Mutations in a minibinder designed against an HxlR family regulator

The target was a DNA-binding HxlR family transcriptional regulator from Bacillales.

Target sequence: MSDPNAQYGFNSKIFPCATELAISLLSGRWKMTIIWKLRDGKKRYGELKSSIPGITHKMLAQQLRELEEIGILQRYVYPVVPPKVEYELTALGHGLTPILEQLDQWGEHFRLPERESLLSNR

Starting sequence of the 68-residue minibinder: EEELDRELDLADRILEKLPPEEAKELAEANWEVILIVIGEVKVSEEERERRVRRFRRLFEEFKRKLAQ

Predicted complex (target, then binder):
């Protein structure tokens, strides 16, 4: 149970409850997908890019930077020429995997037999 | 800037389908520019422009080879 007098914050934003903070931090089209792709271990930048259809280099870089700032993933840069870049979930990020799995299970209540507009929410 | 992102993305997809030895120089140039775009490598604007021009030259040469 959250403390009713507690405040939760990130990057100068203040939230009255931890759930509202979490939803705000994870909002957007790509963040949950990136977290899910990293659940099985460290991946190279190129592996992530090719595994997420429709994402551009600029968008992926922006999303990865935001997730790193939150502390959900970390970046490894190897000092070779050209540099190799890999990403891995932190312990905080791994904590989200079972939560995302449960959200997916809950969302199964809204499975449509053939209506495409509601299928996009998955 | 959007054009560069599109060019890098197209080159990625083409390079995925080829043996690495056939397009090594293009693959290296592509990755070097990606590193700059994603902020992992900091270079002067002059150097950035030089690396982008090199990538574009190699990509155009490669596309011409594929059209034969």
């Amino acid at each position: 149970m959250s403390d009713p007098n507690a405040q939760y914050g990130f990057n100068s934003k203040i939230f009255p409850c931890a759930t509202e903070l979490a939803i705000s931090l994870l909002s957007g089209r790509w963040k949950m997908t990136i977290i899910w792709k990293l659940r099985d271990g460290k991946k190279r930048y190129g592996e992530l890019k090719s595994s997420i259809p429709g994402i551009t280099h600029k968008m992926l870089a922006q999303q990865l930077r935001e997730l790193e700032e939150i502390g959900i993933l970390q970046r490894y840069v190897y000092p070779v020429v050209p540099p190799k870049v890999e990403y891995e979930l932190t312990a905080l990020g791994h904590g989200l995997t079972p939560i995302l799995e449960q959200l997916d299970q809950w969302g199964e209540h809204f499975r449509l037999p053939e209506r495409e507009s509601l299928l996009s929410n998955r | 800037e959007e054009e560069l992102d599109r060019e890098l993305d197209l080159a990625d997809r083409i390079l995925e389908k080829l043996p690495p030895e056939e397009a090594k120089e293009l693959a290296e140039a592509n990755w070097e520019v990606i590193l700059i775009v994603i902020g992992e490598v900091k270079v002067s604007e002059e150097e950035r422009e030089r690396r982008v021009r090199r990538f574009r030259r190699l990509f155009e040469e490669f596309k011409r080879k594929l059209a034969q």

All structures and binding effects described here were predicted by computation rather than measured.

The first design changed binder aspartate 5 to tryptophan and isoleucine 38 to alanine. In helix 1, Asp5 had hydrogen-bonded to the backbone of target His57 and Lys58; in helix 2, Ile38 had rested against target Tyr45 and Ala61. The design ranked worse, leaving the starting sequence as the incumbent. No reliable binding mode emerged, so the contacts could not explain the loss.

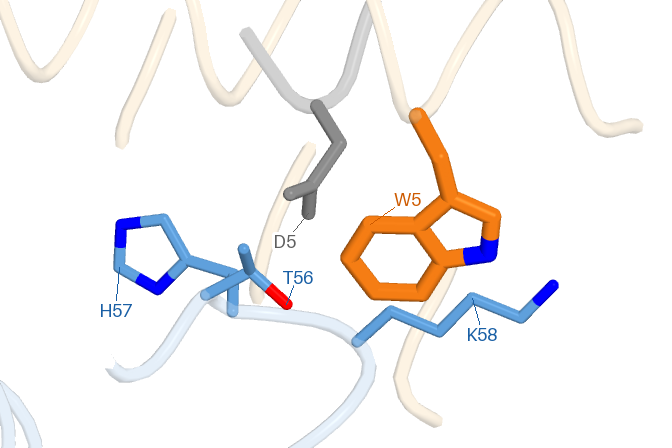
Aspartate 5 to tryptophan near target Thr56, His57 and Lys58, with the old side chain gray, the new one orange and target residues blue. Only one of the repeated predictions is pictured each time, with dashes for its possible hydrogen bonds; some don't hold up in repeat predictions, and the text doesn't count them.

Next came aspartate 9 to alanine and tryptophan 31 to glutamate. Asp9 had formed a salt bridge with target Lys49, while Trp31, in helix 2, had lain against target Tyr45 and Pro82 and hydrogen-bonded to the Pro83 backbone. The predicted effect was strongly negative, and the binder could not be placed with confidence. Losing a charge pair, putting a carboxylate against nonpolar rings, or both may have been responsible.

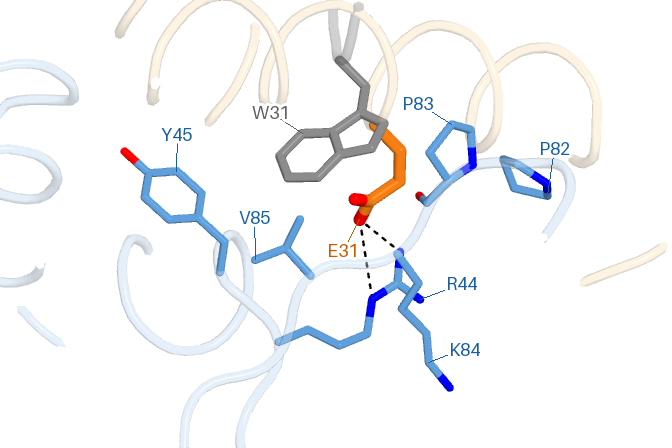
Tryptophan 31 to glutamate near target Tyr45, Pro82 and Pro83.

Aspartate 5 to tryptophan was then paired with glutamate 40 to methionine. Asp5 had bonded to the target backbone at His57 and Lys58, and the loop residue Glu40 had touched target Val85 and formed a salt bridge with Arg75. This design was predicted to bind better and became the incumbent. Trp5 lay against target His57 and Lys58, and Met40 against Arg75 and Val85. Binder Glu2 also gained a salt bridge to target Lys58, and binder Asp9 reached target Thr56. Added nonpolar contact plausibly outweighed the lost polar bonds, although neither mutation was tested alone.

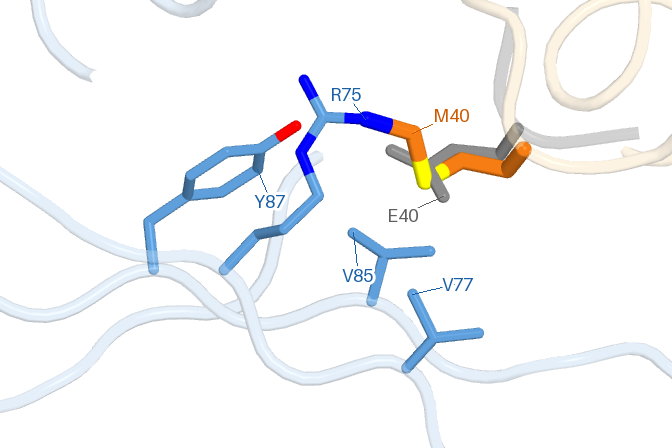
Glutamate 40 to methionine near target Arg75, Val77, Val85 and Tyr87.

In helix 1, aspartate 9 to asparagine was combined with aspartate 12 to leucine. Both aspartates had formed salt bridges with target Lys49 and hydrogen bonds with His57. The modelled interaction became far weaker, with no dependable arrangement of the complex. Neutralizing both side chains probably deprived target Lys49 of its charge partners.

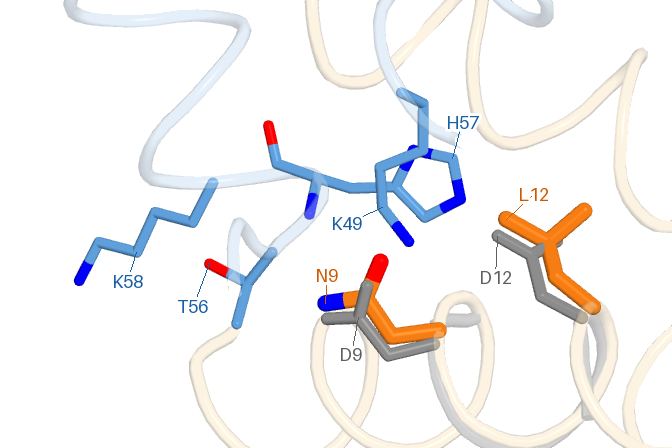
Aspartate 9 to asparagine and aspartate 12 to leucine, superimposed on the incumbent's pose near target Lys49 and His57.

Another design introduced glutamate 2 to threonine and leucine 8 to serine. Glu2 had paired with target Lys58, whereas Leu8 had only grazed target His57. It ranked far worse, and its placement was uncertain. Threonine cannot supply the salt bridge, and both replacements may have made helix 1 less stable.

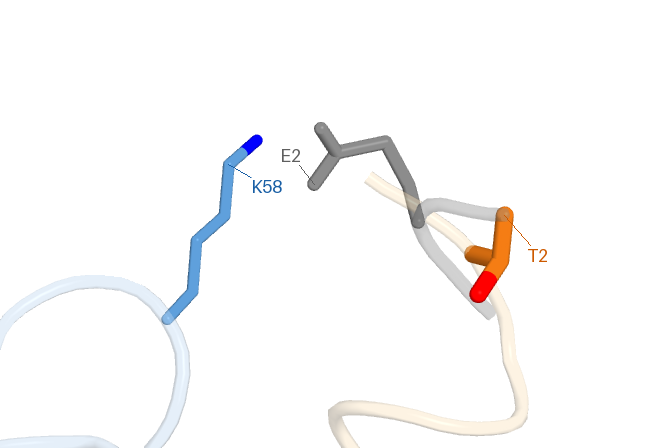
Glutamate 2 to threonine beside target Lys58.

Isoleucine 38 to glutamate and methionine 40 to glutamate followed. Ile38 had contacted target Tyr45 and Ala61, and Met40 target Arg75 and Val85. The pair was computed to be highly unfavorable and gave no convincing complex. Two nearby carboxylates may have repelled each other or been costly to bury on this partly nonpolar surface.

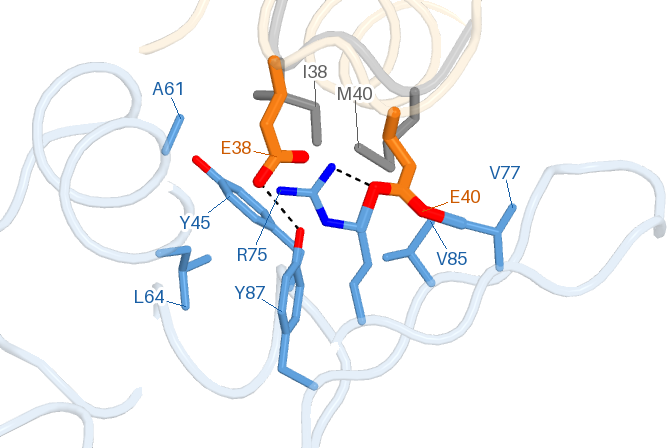
Isoleucine 38 and methionine 40, each to glutamate, near target Tyr45, Ala61, Arg75 and Val85.

In helix 2, alanine 27 to arginine accompanied isoleucine 38 to alanine. Ala27 had lacked any persistent target contact, while Ile38 had met target Tyr45 and Ala61. The predicted effect was positive, and both mutations were carried forward. Arg27 found no lasting partner and Ala38 only brushed target Ala61, but binder Trp31 gained contact with target Val85, and binder Met40 with target Tyr45. The smaller residue may have let its neighbors settle closer. Since Ala38 had also appeared in the first design, the gain may have depended on Met40 or come from Arg27.

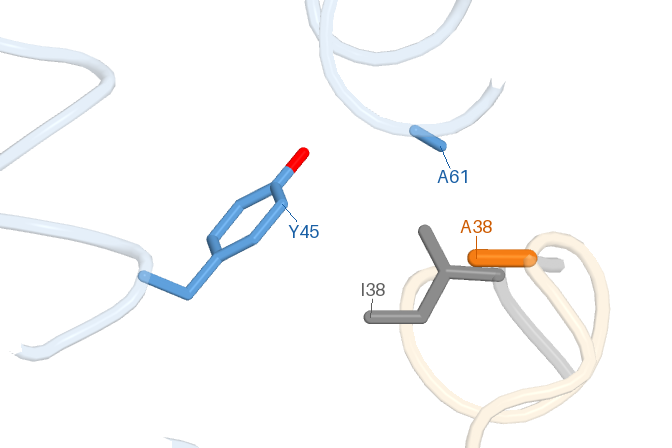
Isoleucine 38 to alanine beside target Tyr45 and Ala61.

The new incumbent received aspartate 9 to leucine and methionine 40 to tyrosine. Asp9 had touched target Thr56 and bonded to the His57 backbone; Met40 had lain among target Tyr45, Arg75 and Val85. The design was predicted to bind much worse and had no well-defined pose. Leucine's side chain cannot accept that hydrogen bond, and a rigid ring may have fitted poorly where methionine could bend.

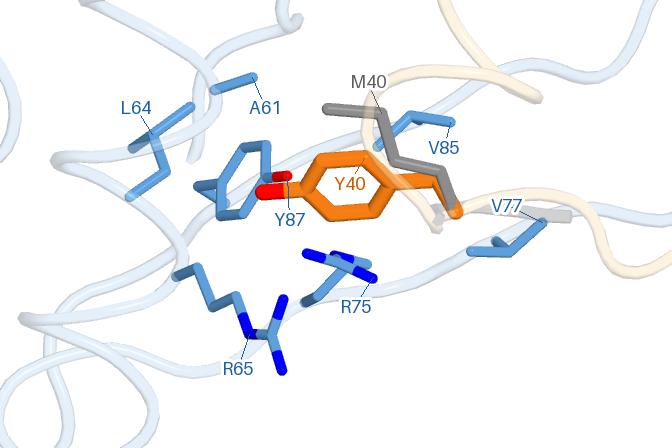
Methionine 40 to tyrosine, superimposed on the incumbent's pose near target Arg75, Val85 and Tyr87.

Glutamate 2 to aspartate was tried with leucine 8 to glutamate. Glu2 had formed a salt bridge with target Lys58, and Leu8 had lightly touched target His57. The modelled interaction weakened sharply. Both contacts survived, but the binder shifted on the target. A shorter reach at position 2, or extra charge on an already acidic helix, might have caused the shift.

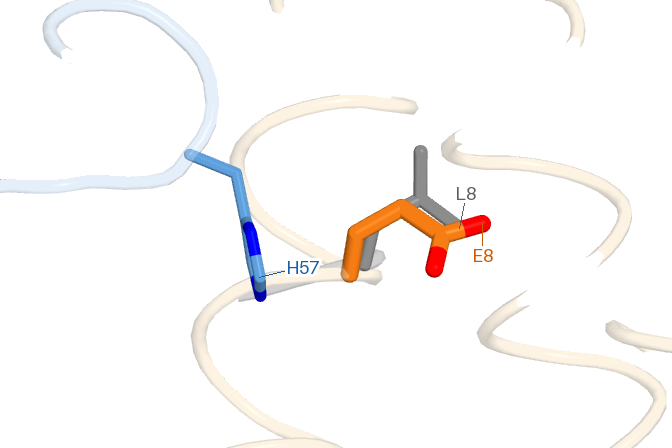
Leucine 8 to glutamate beside target His57.

A single mutation, asparagine 30 to arginine, altered a helix 2 position with no consistent target contact. The design ranked better and became the incumbent. Arg30 had no regular target partner either, so contacts did not explain the gain. Arginine's greater helix propensity, or its positive charge on an acidic binder, may have helped indirectly.

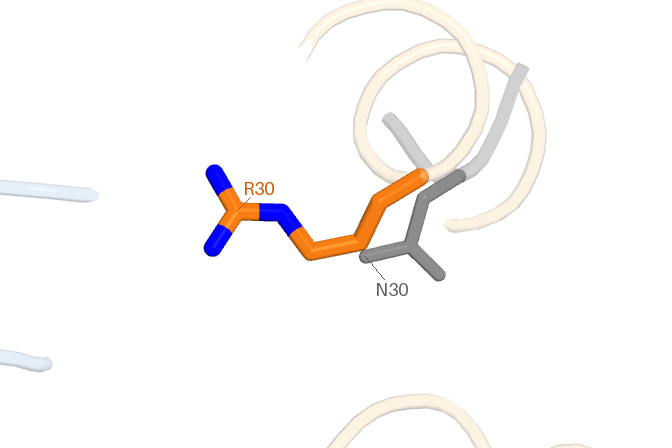
Asparagine 30 to arginine, with no target residue near enough to be drawn.

The next mutations were leucine 8 to phenylalanine and aspartate 9 to histidine. In the incumbent, Leu8 had leaned on target His57, and Asp9 had engaged target Lys49, Thr56 and His57. Their predicted effect was strongly negative, with no trustworthy pose. Two rings may have crowded the region around target His57, and histidine lacked the negative charge suited to Lys49.

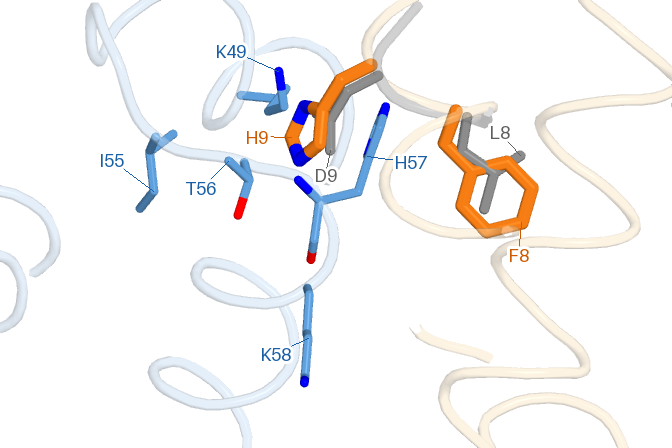
Leucine 8 to phenylalanine and aspartate 9 to histidine, superimposed on the incumbent's pose near target Lys49, Thr56 and His57.

Leucine 8 to glutamate was then combined with valine 41 to leucine. Leu8 had contacted target His57, and the loop residue Val41 had just reached target Pro83. The design ranked far worse and could not be positioned reliably. This second loss involving Glu8 suggested that an acid suited the position poorly, though the mutation was never isolated.

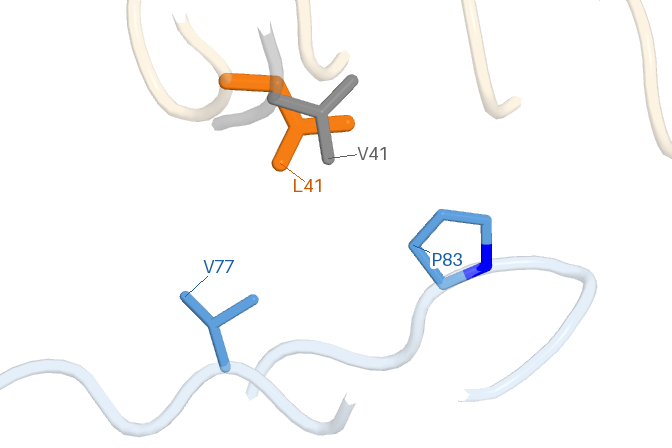
Valine 41 to leucine near target Val77 and Pro83.

Another design carried tryptophan 5 to glutamate and methionine 40 to glutamate. Trp5 had covered target His57 and Lys58, and Met40 had met target Tyr45 and Val85. The combination was computed to be very unfavorable, and its binding mode was unresolved. Exchanging both side chains for strongly hydrated acids probably removed useful packing.

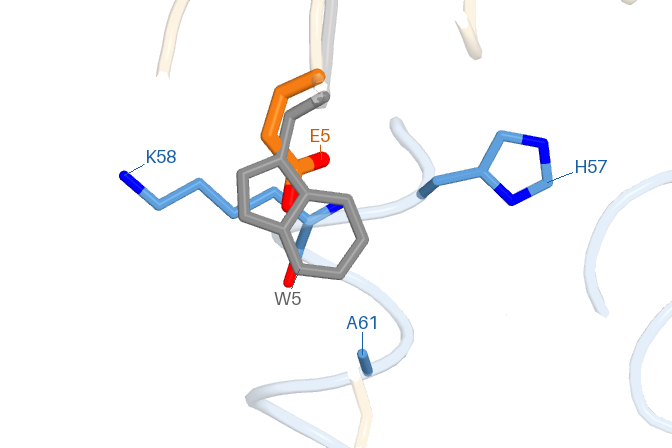
Tryptophan 5 to glutamate, superimposed on the incumbent's pose near target His57, Lys58 and Ala61.

Tryptophan 5 to lysine was tested with glycine 39 to tryptophan. Trp5 had rested on target His57 and Lys58, while Gly39, in the loop, had skimmed target Arg75. Predicted binding was far worse, with no credible pose. Binder Lys5 may have been repelled by target Lys58, and the loop may have needed glycine's small size and backbone freedom.

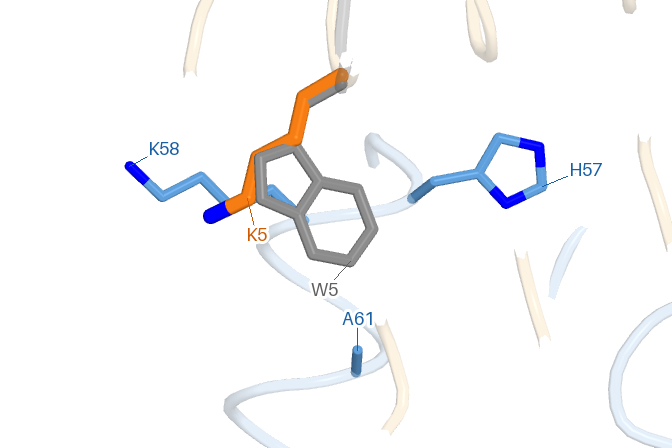
Tryptophan 5 to lysine, superimposed on the incumbent's pose near target His57, Lys58 and Ala61.

Glutamate 2 to aspartate was next joined by alanine 38 to glutamine. Glu2 had packed and formed a salt bridge with target Lys58, and the Ala38 backbone had hydrogen-bonded to target Arg65. The modelled interaction became much weaker. Asp2 kept the salt bridge without the packing, while Gln38 hydrogen-bonded to target Tyr45 and touched Ala61. These new contacts may not have repaid the lost packing and the lost bond to target Arg65.

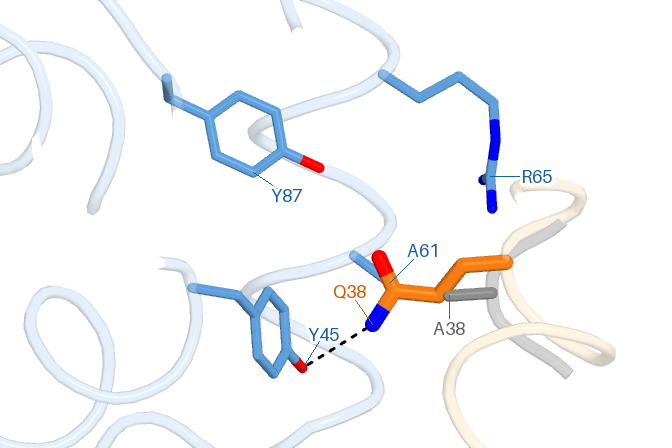
Alanine 38 to glutamine near target Tyr45, Ala61 and Arg65.

Leucine 8 to methionine came with tryptophan 31 to tyrosine. Leu8 had sat against target His57; Trp31 had spanned target Tyr45, Pro82 and Val85 and bonded to the Pro83 backbone. The design ranked far worse. Tyr31 preserved the hydrogen bond but lost the packing, and Met8 scarcely reached target His57. Binder Leu35 and Met40 gained contacts with target Val85 and Tyr87, respectively, which apparently did not make up for those losses.

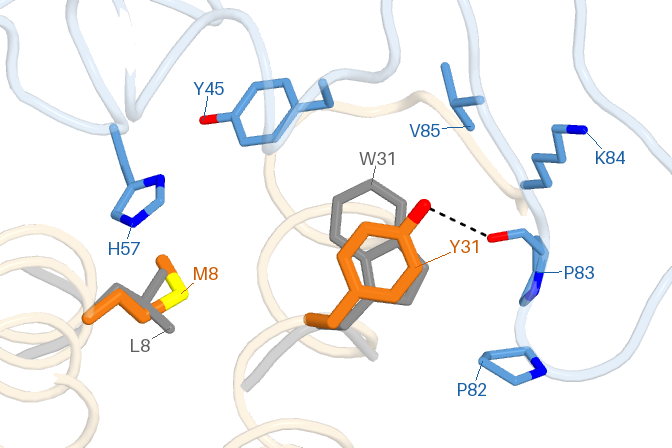
Tryptophan 31 to tyrosine and leucine 8 to methionine near target Tyr45, His57, Pro82, Pro83 and Val85.

Aspartate 12 to asparagine was paired with methionine 40 to tyrosine. Asp12 had formed a salt bridge with target Lys49 and a hydrogen bond with His57, and Met40 had contacted target Tyr45 and Val85. The predicted effect was strongly negative, leaving the pose uncertain. The missing charge, the bulkier loop residue or both could have been the cause.

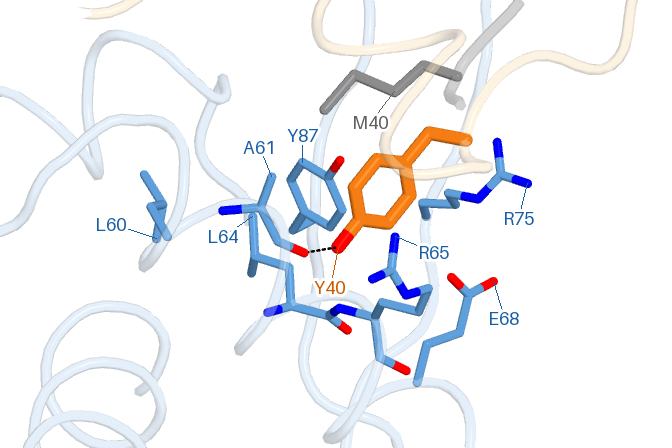
Methionine 40 to tyrosine near target Leu64, Arg65, Arg75 and Tyr87.

The best design overall carried aspartate 5 to tryptophan, alanine 27 to arginine, asparagine 30 to arginine, isoleucine 38 to alanine and glutamate 40 to methionine. It ranked far better than the start, and its interface was predicted with confidence.

Final sequence: EEELWRELDLADRILEKLPPEEAKELREARWEVILIVAGMVKVSEEERERRVRRFRRLFEEFKRKLAQ

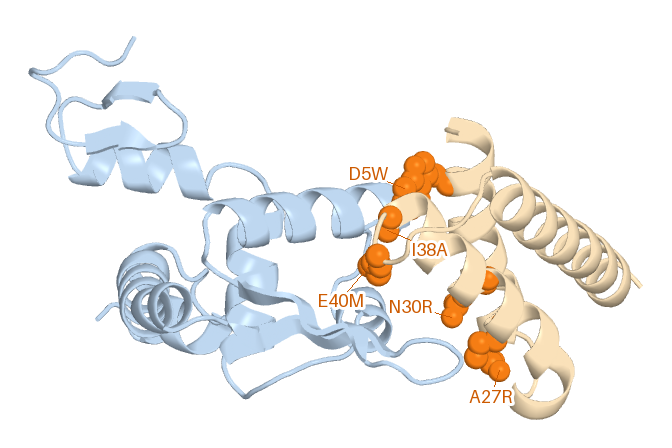
The whole final complex, with the target pale blue, the binder pale orange and side chains that differ from the start as orange spheres.

The predictions favored a binder that engaged two target patches. On helix 1, they favored aspartates at 9 and 12 for target Lys49 and His57, glutamate at 2 for target Lys58, and tryptophan at 5 and leucine at 8 against target His57. On helix 2 and the following loop, they favored nonpolar packing, with a broad tryptophan at 31 and a flexible methionine at 40 against target Tyr45 and Val85, alongside a small alanine at 38. Binder Ile34 and Leu35 added contacts but were never varied. Arginine at 30 was favored without any stable target contact.

Because most mutations came in pairs, individual preferences remained inferences. The predictions argued against neutralizing binder positions 9 and 12, shortening Glu2, replacing Leu8 or either interface tryptophan, placing long polar side chains at 38, enlarging Gly39, and putting glutamate or tyrosine at 40.